Mutating a minibinder against ribosomal protein bS6

The target is the bacterial small ribosomal subunit protein bS6: MLREYDFTIITKGDLVESEHHKVLQGYENLMTIKGGEILKRDDWGSKRLAYPIGKSFRGNYVNYDFVGAPDSVAEMERLMRIDDNVLRYLVVRMDEESDGAIDVSARKAELAKQDREAKEAEMKRRKE

The starting minibinder is: SREEAEEELEELEELADELEEKADKLRELGNEEAAEILERVVEIAREMGITVPEEVYEDPEYIDLLAVLIRKLIRYIRRRERAIAEEIEAMQ

Predicted starting complex, target first:
Amino acid sequence: MLREYDFTIITKGDLVESEHHKVLQGYENLMTIKGGEILKRDDWGSKRLAYPIGKSFRGNYVNYDFVGAPDSVAEMERLMRIDDNVLRYLVVRMDEESDGAIDVSARKAELAKQDREAKEAEMKRRKE
Amino acid sequence: SREEAEEELEELEELADELEEKADKLRELGNEEAAEILERVVEIAREMGITVPEEVYEDPEYIDLLAVLIRKLIRYIRRRERAIAEEIEAMQ
């Protein structure tokens, strides 16, 4: 049964664009096997690391919301743990067992609403 | 029951407010007090049944993911709040 995930991957900041794309494409392919679908990709950009990792002082952060098979996620995590181009990752399952089958269109609409609300809340805090 | 659902909504909103405060504090203070924030955020995640890898709270290099973890927990809470609000509406 497909589950919904909120997934962040941090890759080496010194990857040239073609290598960065290739790394992400590999994980995107795994997200979409067995009927999975990427709901949203957010490139959060290059960020300075609190601790340099290897030769990297910066990481490239990308966030995915996707629907995928749990065993595909387990394989992604296994590969990311040994992938020299992946500095860190975090995967959180977002659905409940009681949700049943995931309505992709509804989830995409919900994600857009959440982003709008988060931007409004951030703007409100900055004005205070 | 409606009463139980309303109590859960209030508890979730209090947790979301706390997580927003921790995120603000983290942005303000940098990494020096991140360990205390991490411990509390991991505790909140555990209470919600979300698994956080143990390396996150034992390895200072994982502090780069703390703001990310807070964001994901808040998104999860908002999802739960919407679901509960729909349940309450259906109980009319």

Every structure here is computed, and every effect on binding is a prediction drawn from the modelled interface, not a measurement.

The first step is R75→K, in the binder's fourth helix, where the arginine forms salt bridges with target D6 and D65. Would it tighten or loosen the predicted grip? Neither, likely. Lysine keeps both bridges and adds a contact with target M94, suggesting that either positive side chain serves this acidic patch. The starting design remains the parent, the best design so far and the basis for the next step.

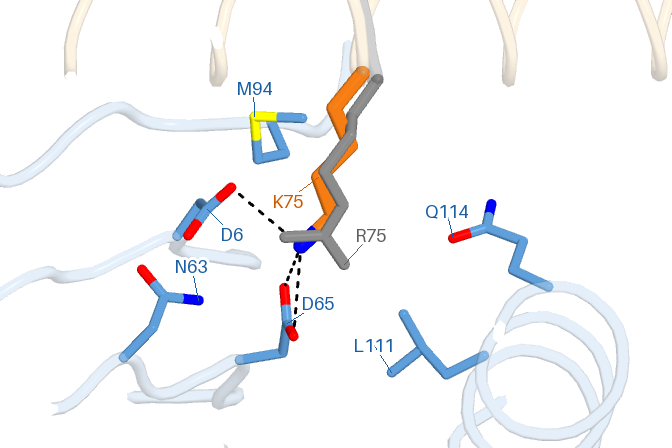
R75→K near target D6, D65 and M94, with the old side chain in gray, the new one in orange and target residues in blue. These views use one predicted model apiece and draw its polar contacts as dashes; the description keeps to bonds found in a majority of the models.

Binder T51 sits in a loop and makes no lasting contact with the target. Would the binder bind better or worse after T51→P? Worse, the prediction says. Proline makes no lasting contact either, so the contacts do not explain the decline. Its ring may restrict the loop's backbone unfavorably. Threonine stays.

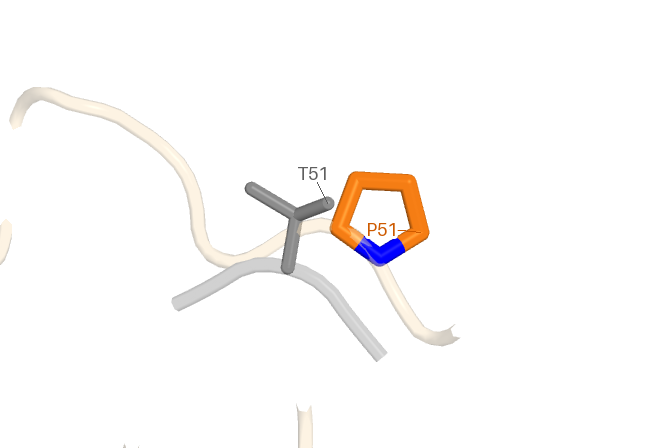
T51→P, with no target residue close enough to be drawn.

In another binder loop, Y62 rests against target R88. Can the Y62→F variant out-bind the parent? No, it is predicted to tie. Phenylalanine loses steady contact with the target, while binder N31 picks up target Y51 and binder E55 picks up target Y89. The tyrosine's contact appears dispensable, but the tie leaves the parent unchanged.

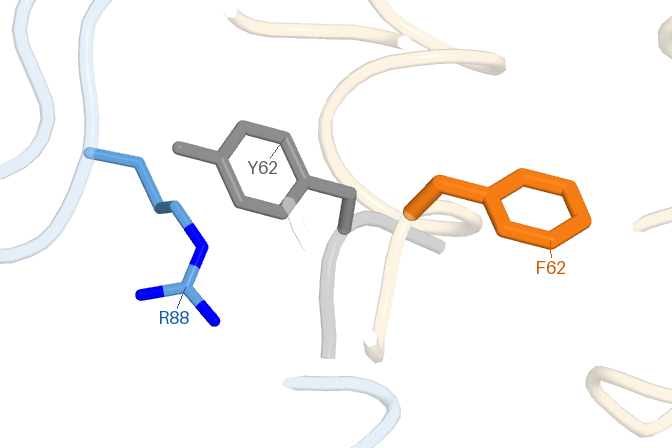
Y62→F beside target R88.

Besides Y62 on target R88, this step involves two residues of the binder's fourth helix. K72 forms a salt bridge with target D6, hydrogen bonds to T8 and N63, and lies against L90 and V92. Binder R79 bridges to target E4 and E110, close to the like-charged R107. If we introduce Y62→W + K72→F + R79→H, should we expect an improvement? No, expect a steep decline. The variant has no reliable modelled placement and is dropped. Losing the charged contacts is a plausible cause, though the three mutations cannot be separated.

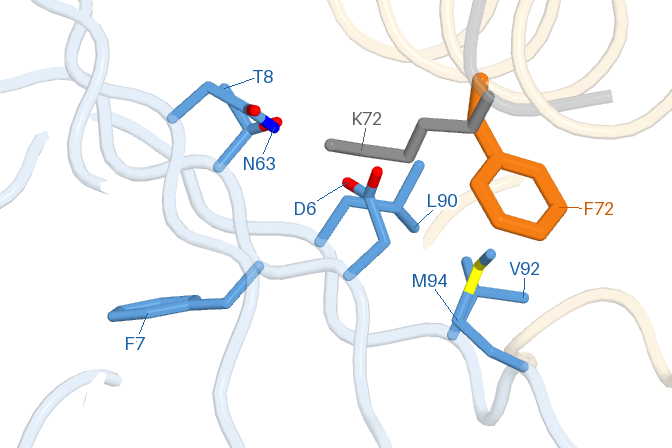
K72→F among target D6, T8, N63, L90 and V92.

If you try K72→R alone, at the lysine that ties together target D6, T8 and N63, what would you anticipate? A large decline in predicted binding. The charge is preserved, yet the complex no longer settles into a trustworthy arrangement. Arginine's broad, flat tip probably fits poorly where lysine's compact amino group meets three polar partners. Lysine stays.

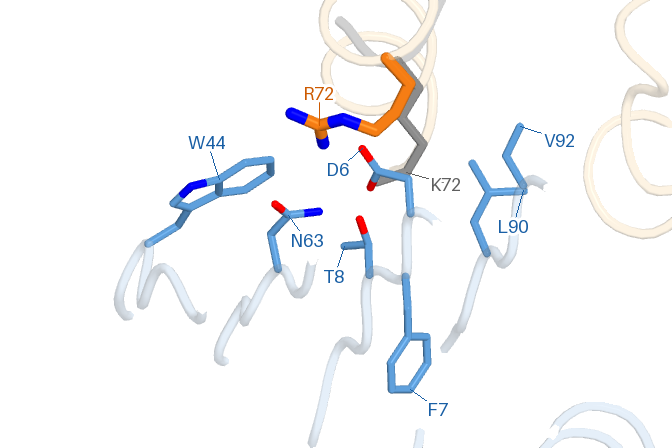
K72→R with target D6, T8, W44 and N63.

K72→Q changes the same binder lysine, with its salt bridge to target D6. Is this variant predicted to be better, worse or the same? Worse. Glutamine still lies against target L90 and V92, and hydrogen bonds to D6 and the backbones of D6 and L90. However, the salt bridge and the bonds to T8 and N63 are gone. Taken with the arginine result, this suggests the site wants both a positive charge and a slim shape, so the parent keeps K72.

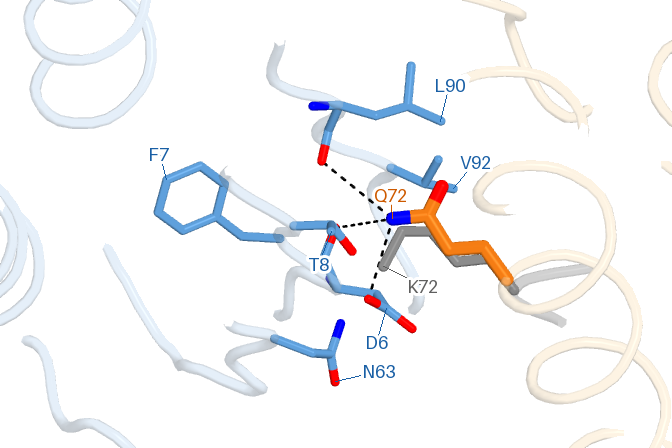
K72→Q with target D6, T8, N63, L90 and V92.

Along the binder's fourth helix, L65 touches target R88 and Y89, R75 pairs with target D6 and D65, and R79 with target E4 and E110. Would L65→M + R75→I + R79→Y tighten or loosen the grip? Loosen it greatly, in the prediction. No dependable binding arrangement emerges, and the variant is set aside. Removing two positive charges opposite an acidic surface is a likely contributor, although the methionine is not tested separately.

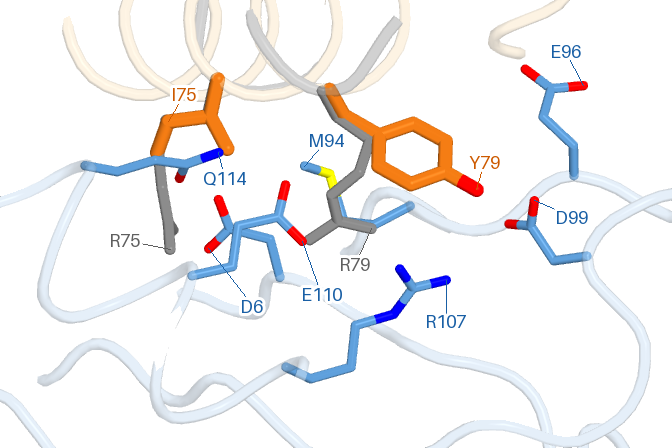
R79→Y and R75→I overlaid on the parent's pose, near target D6, M94, R107 and E110.

Binder L69, also in the fourth helix, leans on target L90. Would binding be better or worse after L69→I? Much worse, by the prediction, with the binder's position left uncertain. Isoleucine is just as greasy as leucine, but it branches right next to the backbone, which may crowd the helix or misdirect the side chain. The mutation is discarded.

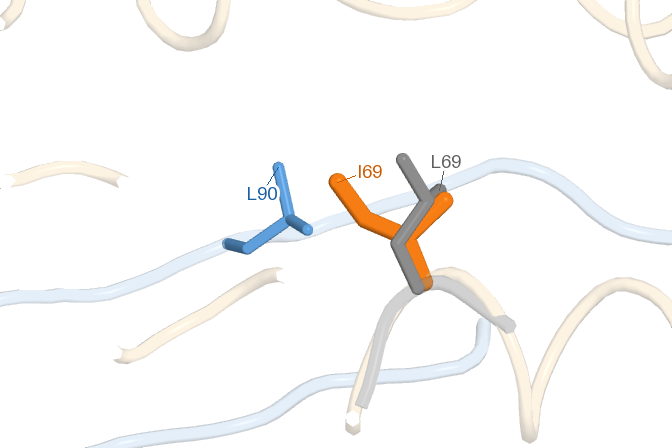
L69→I next to target L90.

Binder loop residues D59 and P60 only graze target R88 and Y51, respectively. Binder D64, early in the fourth helix, sits against target L49 and A50 and hydrogen bonds to the A50 backbone. Can D59→Y + P60→F + D64→R out-bind the parent? No, it is predicted to fall far short, with no convincing complex. The lost backbone bond or a reshaped loop could be responsible, and this step cannot tell which. The parent stands.

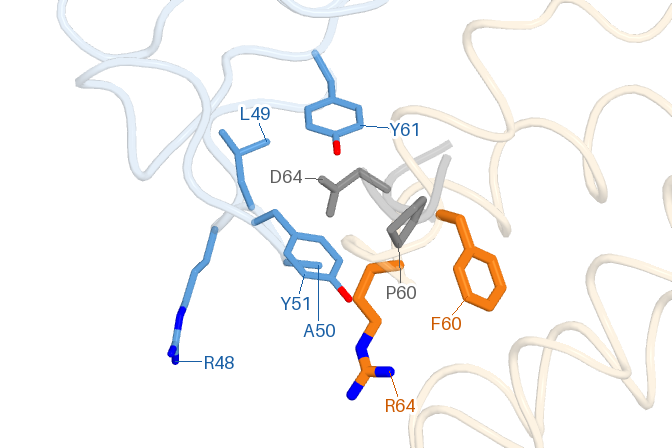
D64→R and P60→F overlaid on the parent's pose, near target L49, A50 and Y51.

Three hydrophobic binder residues face the target's sheet: I50 reaches from a loop to target V92, while in the fourth helix V68 meets target T8 and Y61, and L69 meets target L90. If we introduce I50→V + V68→L + L69→F, should we expect an improvement? Yes, an improvement is expected. Binder L68 keeps the same partners and F69 spans target L90 and V92. Binder V50 only brushes target V92, which binder P53 now touches too. The larger helix residues may fill the interface more fully, though no single mutation can take the credit. This variant becomes the parent.

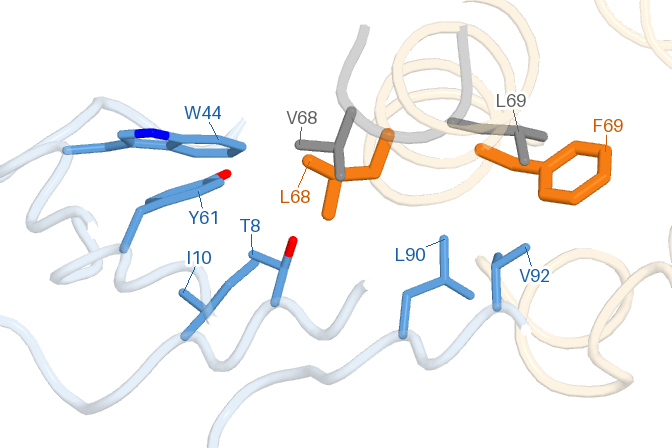
V68→L and L69→F facing target T8, Y61, L90 and V92.

In this parent's fourth helix, D64 hydrogen bonds to the backbone of target A50 and Y51, R75 pairs with target D6 and D65, and R80 with target E96. What would you anticipate from D64→P + R75→M + R80→Y? A severe predicted decline. The modelled complex becomes unreliable, perhaps because all three sets of polar contacts are disrupted together, and proline may also distort the helix. None of these mutations is kept.

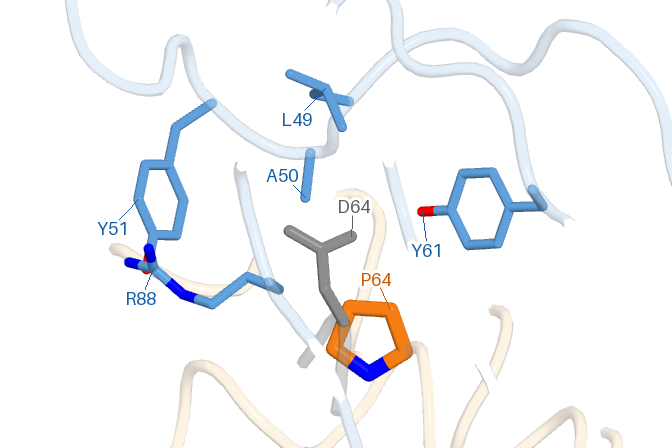
D64→P near target L49, A50 and Y51.

V42 belongs to the binder's second helix and has no persistent target contact. Is V42→A predicted to be better, worse or the same? Far worse, with no well-defined placement on the target. Interface contacts offer no explanation. The valine may help hold the binder's own helices together, and alanine could leave a gap. Valine is retained.

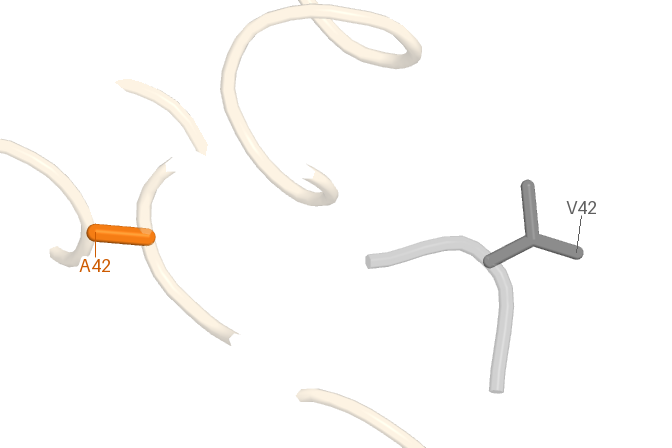
V42→A overlaid on the parent's pose, with no target residue near enough to be drawn.

The binder's loop residue Y62 has no steady target partner in the current parent. Would Y62→Q tighten or loosen the grip? Tighten it, according to the prediction. Glutamine makes just a glancing contact with target Y51, and binder D64 loses its bond to that residue's backbone, so the contacts hardly account for the gain. Since phenylalanine earlier tied with tyrosine, a flexible polar side chain may suit this spot better than a ring. Q62 is carried forward.

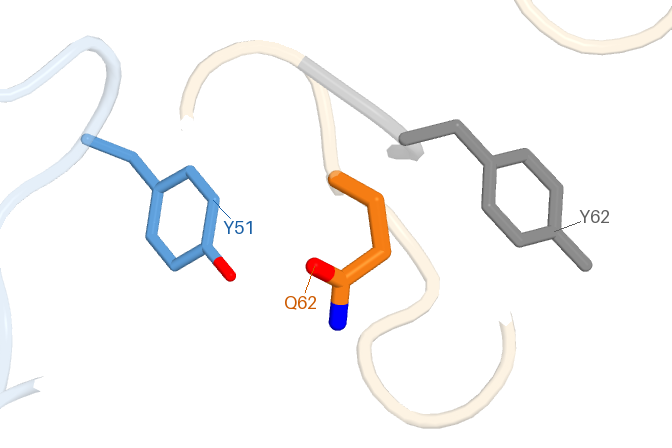
Y62→Q beside target Y51.

Farther along the binder's fourth helix, Y76 touches target M94 and hydrogen bonds to E96. Binder R80 also pairs with target E96, and binder R82 with target E110. Would binding be better or worse after Y76→V + R80→V + R82→E? Far worse, in the prediction, and without a credible docked structure. Two valines may weaken the helix, and the glutamate puts a negative charge near target E110, but their effects are not separable. The parent is unchanged.

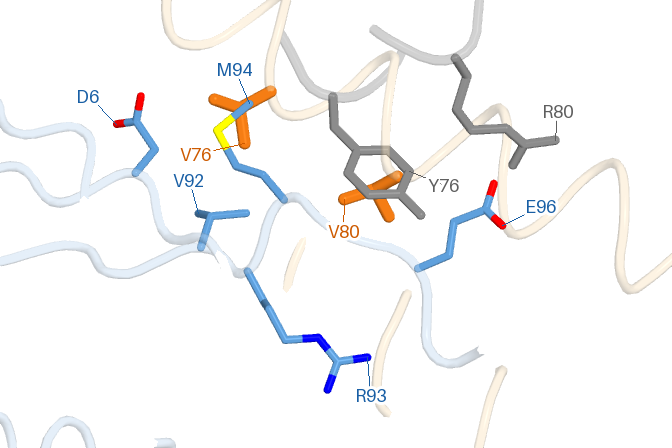
Y76→V and R80→V near target M94 and E96.

E55, in the binder's third helix, forms a salt bridge with target R81 and both touches and hydrogen bonds to target Y89. It also sits near the like-charged target E77. Can E55→V out-bind the parent? Yes, it is predicted to. Valine keeps the contact with Y89, and binder E58 takes over the bridge to R81. The likely benefit is that repulsion from target E77 disappears while R81 still has a partner. This variant is the new parent.

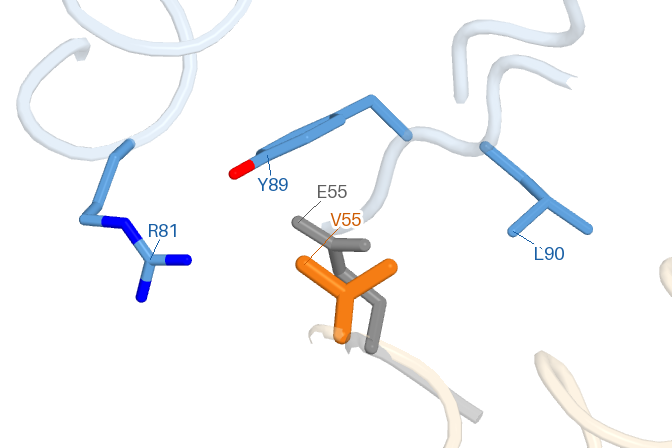
E55→V with target R81, Y89 and L90.

Binder D64 still nestles against target L49 and A50, hydrogen bonding to the A50 backbone. If we introduce D64→F, should we expect an improvement? No, expect a decline. The ring reaches target I10, L49, Y51 and R88, but the backbone bond is lost and binder I63 no longer touches target A50. A well-placed polar anchor seems to be worth more here than broader contact. Aspartate stays.

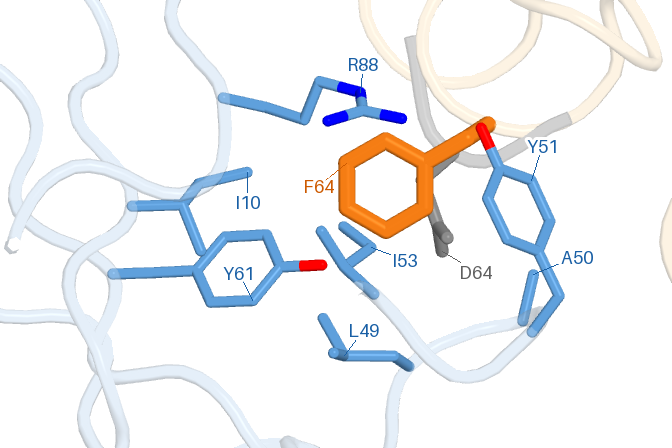
D64→F among target I10, L49, A50, Y51 and R88.

Binder Q62 now lies against target R88 and hydrogen bonds to it, while binder Y76 touches target M94 and binder R80 pairs with target E96. What would you anticipate from Q62→F + Y76→I + R80→L? A large predicted decline, with the binding arrangement unresolved. The hydrophobic replacements cannot make the hydrogen bond or the salt bridge, which may explain the result, though the share of each is unknown. The variant is dropped.

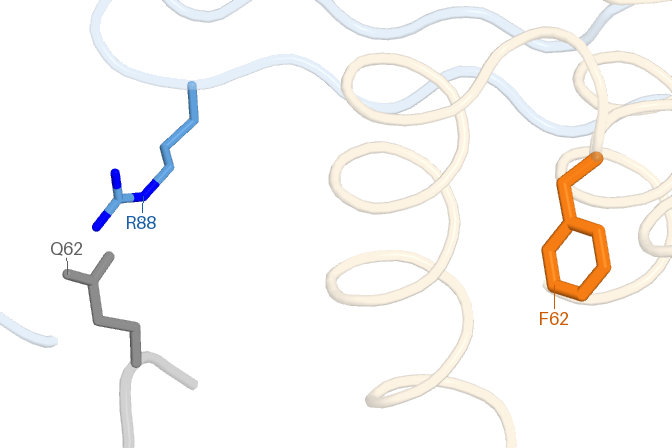
Q62→F overlaid on the parent's pose, beside target R88.

Binder V50 lightly touches target V92, Q62 bonds to target R88, and R79 bridges to target E4 while sitting near target R107. Is V50→D + Q62→D + R79→V predicted to be better, worse or the same? Much worse, with no secure placement. Putting a charge beside hydrophobic V92 and removing the partner of E4 are both plausible costs, but neither is isolated. The parent holds.

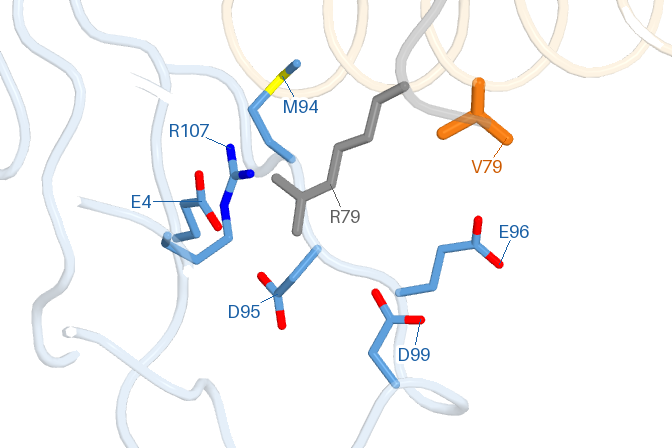
R79→V overlaid on the parent's pose, near target E4, E96, D99 and R107.

E58, in the binder's third helix, pairs with target R81. In the fourth, R75 pairs with target D6 and D65 and touches M94, and R79 pairs with target E4. Would E58→L + R75→T + R79→K tighten or loosen the grip? Loosen it sharply, the prediction says, leaving the complex ill-defined. Lysine preserves one charge, but leucine and threonine cannot form salt bridges, a likely though unproven cause. These mutations are not kept.

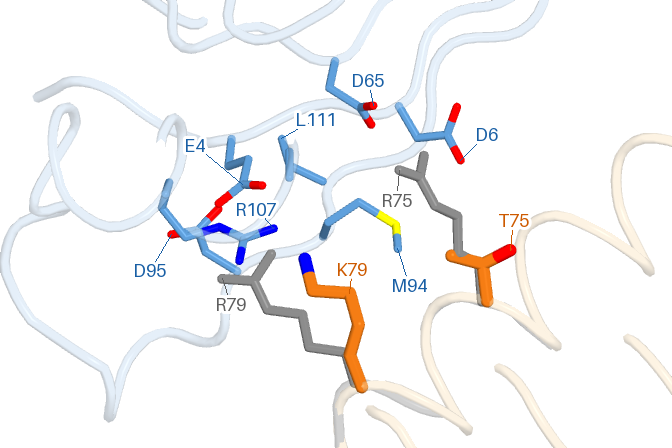
R79→K and R75→T overlaid on the parent's pose, near target E4, D6, D65 and M94.

The best design overall carries I50→V + E55→V + Y62→Q + V68→L + L69→F. It is predicted to bind far better than the start, and its interface is modelled with confidence.

Its sequence is: SREEAEEELEELEELADELEEKADKLRELGNEEAAEILERVVEIAREMGVTVPEVVYEDPEQIDLLALFIRKLIRYIRRRERAIAEEIEAMQ

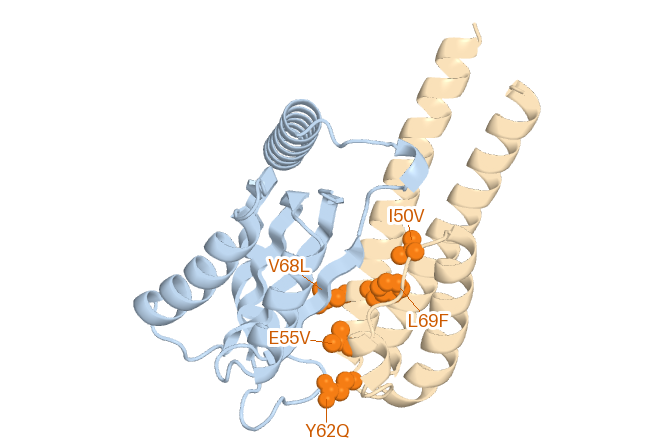
The final complex, with the target in pale blue, the binder in pale orange and side chains that differ from the start as orange spheres.

The predictions favor a binder that lays a helix across the target's sheet, with lysine at binder position 72 meeting target D6, T8 and N63. Both arginine and glutamine do worse there. Binder position 75 can offer either arginine or lysine to target D6 and D65. Binder R79 and R80 add bridges to target E4 and E96, and Y76 covers target M94, though these three were only changed alongside other residues.

Next to this charged patch, the predictions favor substantial hydrophobic side chains: as a pair, binder L68 against target T8, W44 and Y61, and F69 over target L90 and V92. Toward the edge, they favor aspartate at binder position 64 for the target's A50 backbone and glutamine at 62 near target R88. A neutral valine at 55 suits target Y89, with binder E58 serving target R81.

The changes to avoid, by these predictions, are isoleucine at binder position 69, phenylalanine at 64, a negative charge close to target E77, and the loss of several salt bridges at once. Even residues away from the target need care, since proline at binder position 51 and alanine at 42 both lower predicted binding.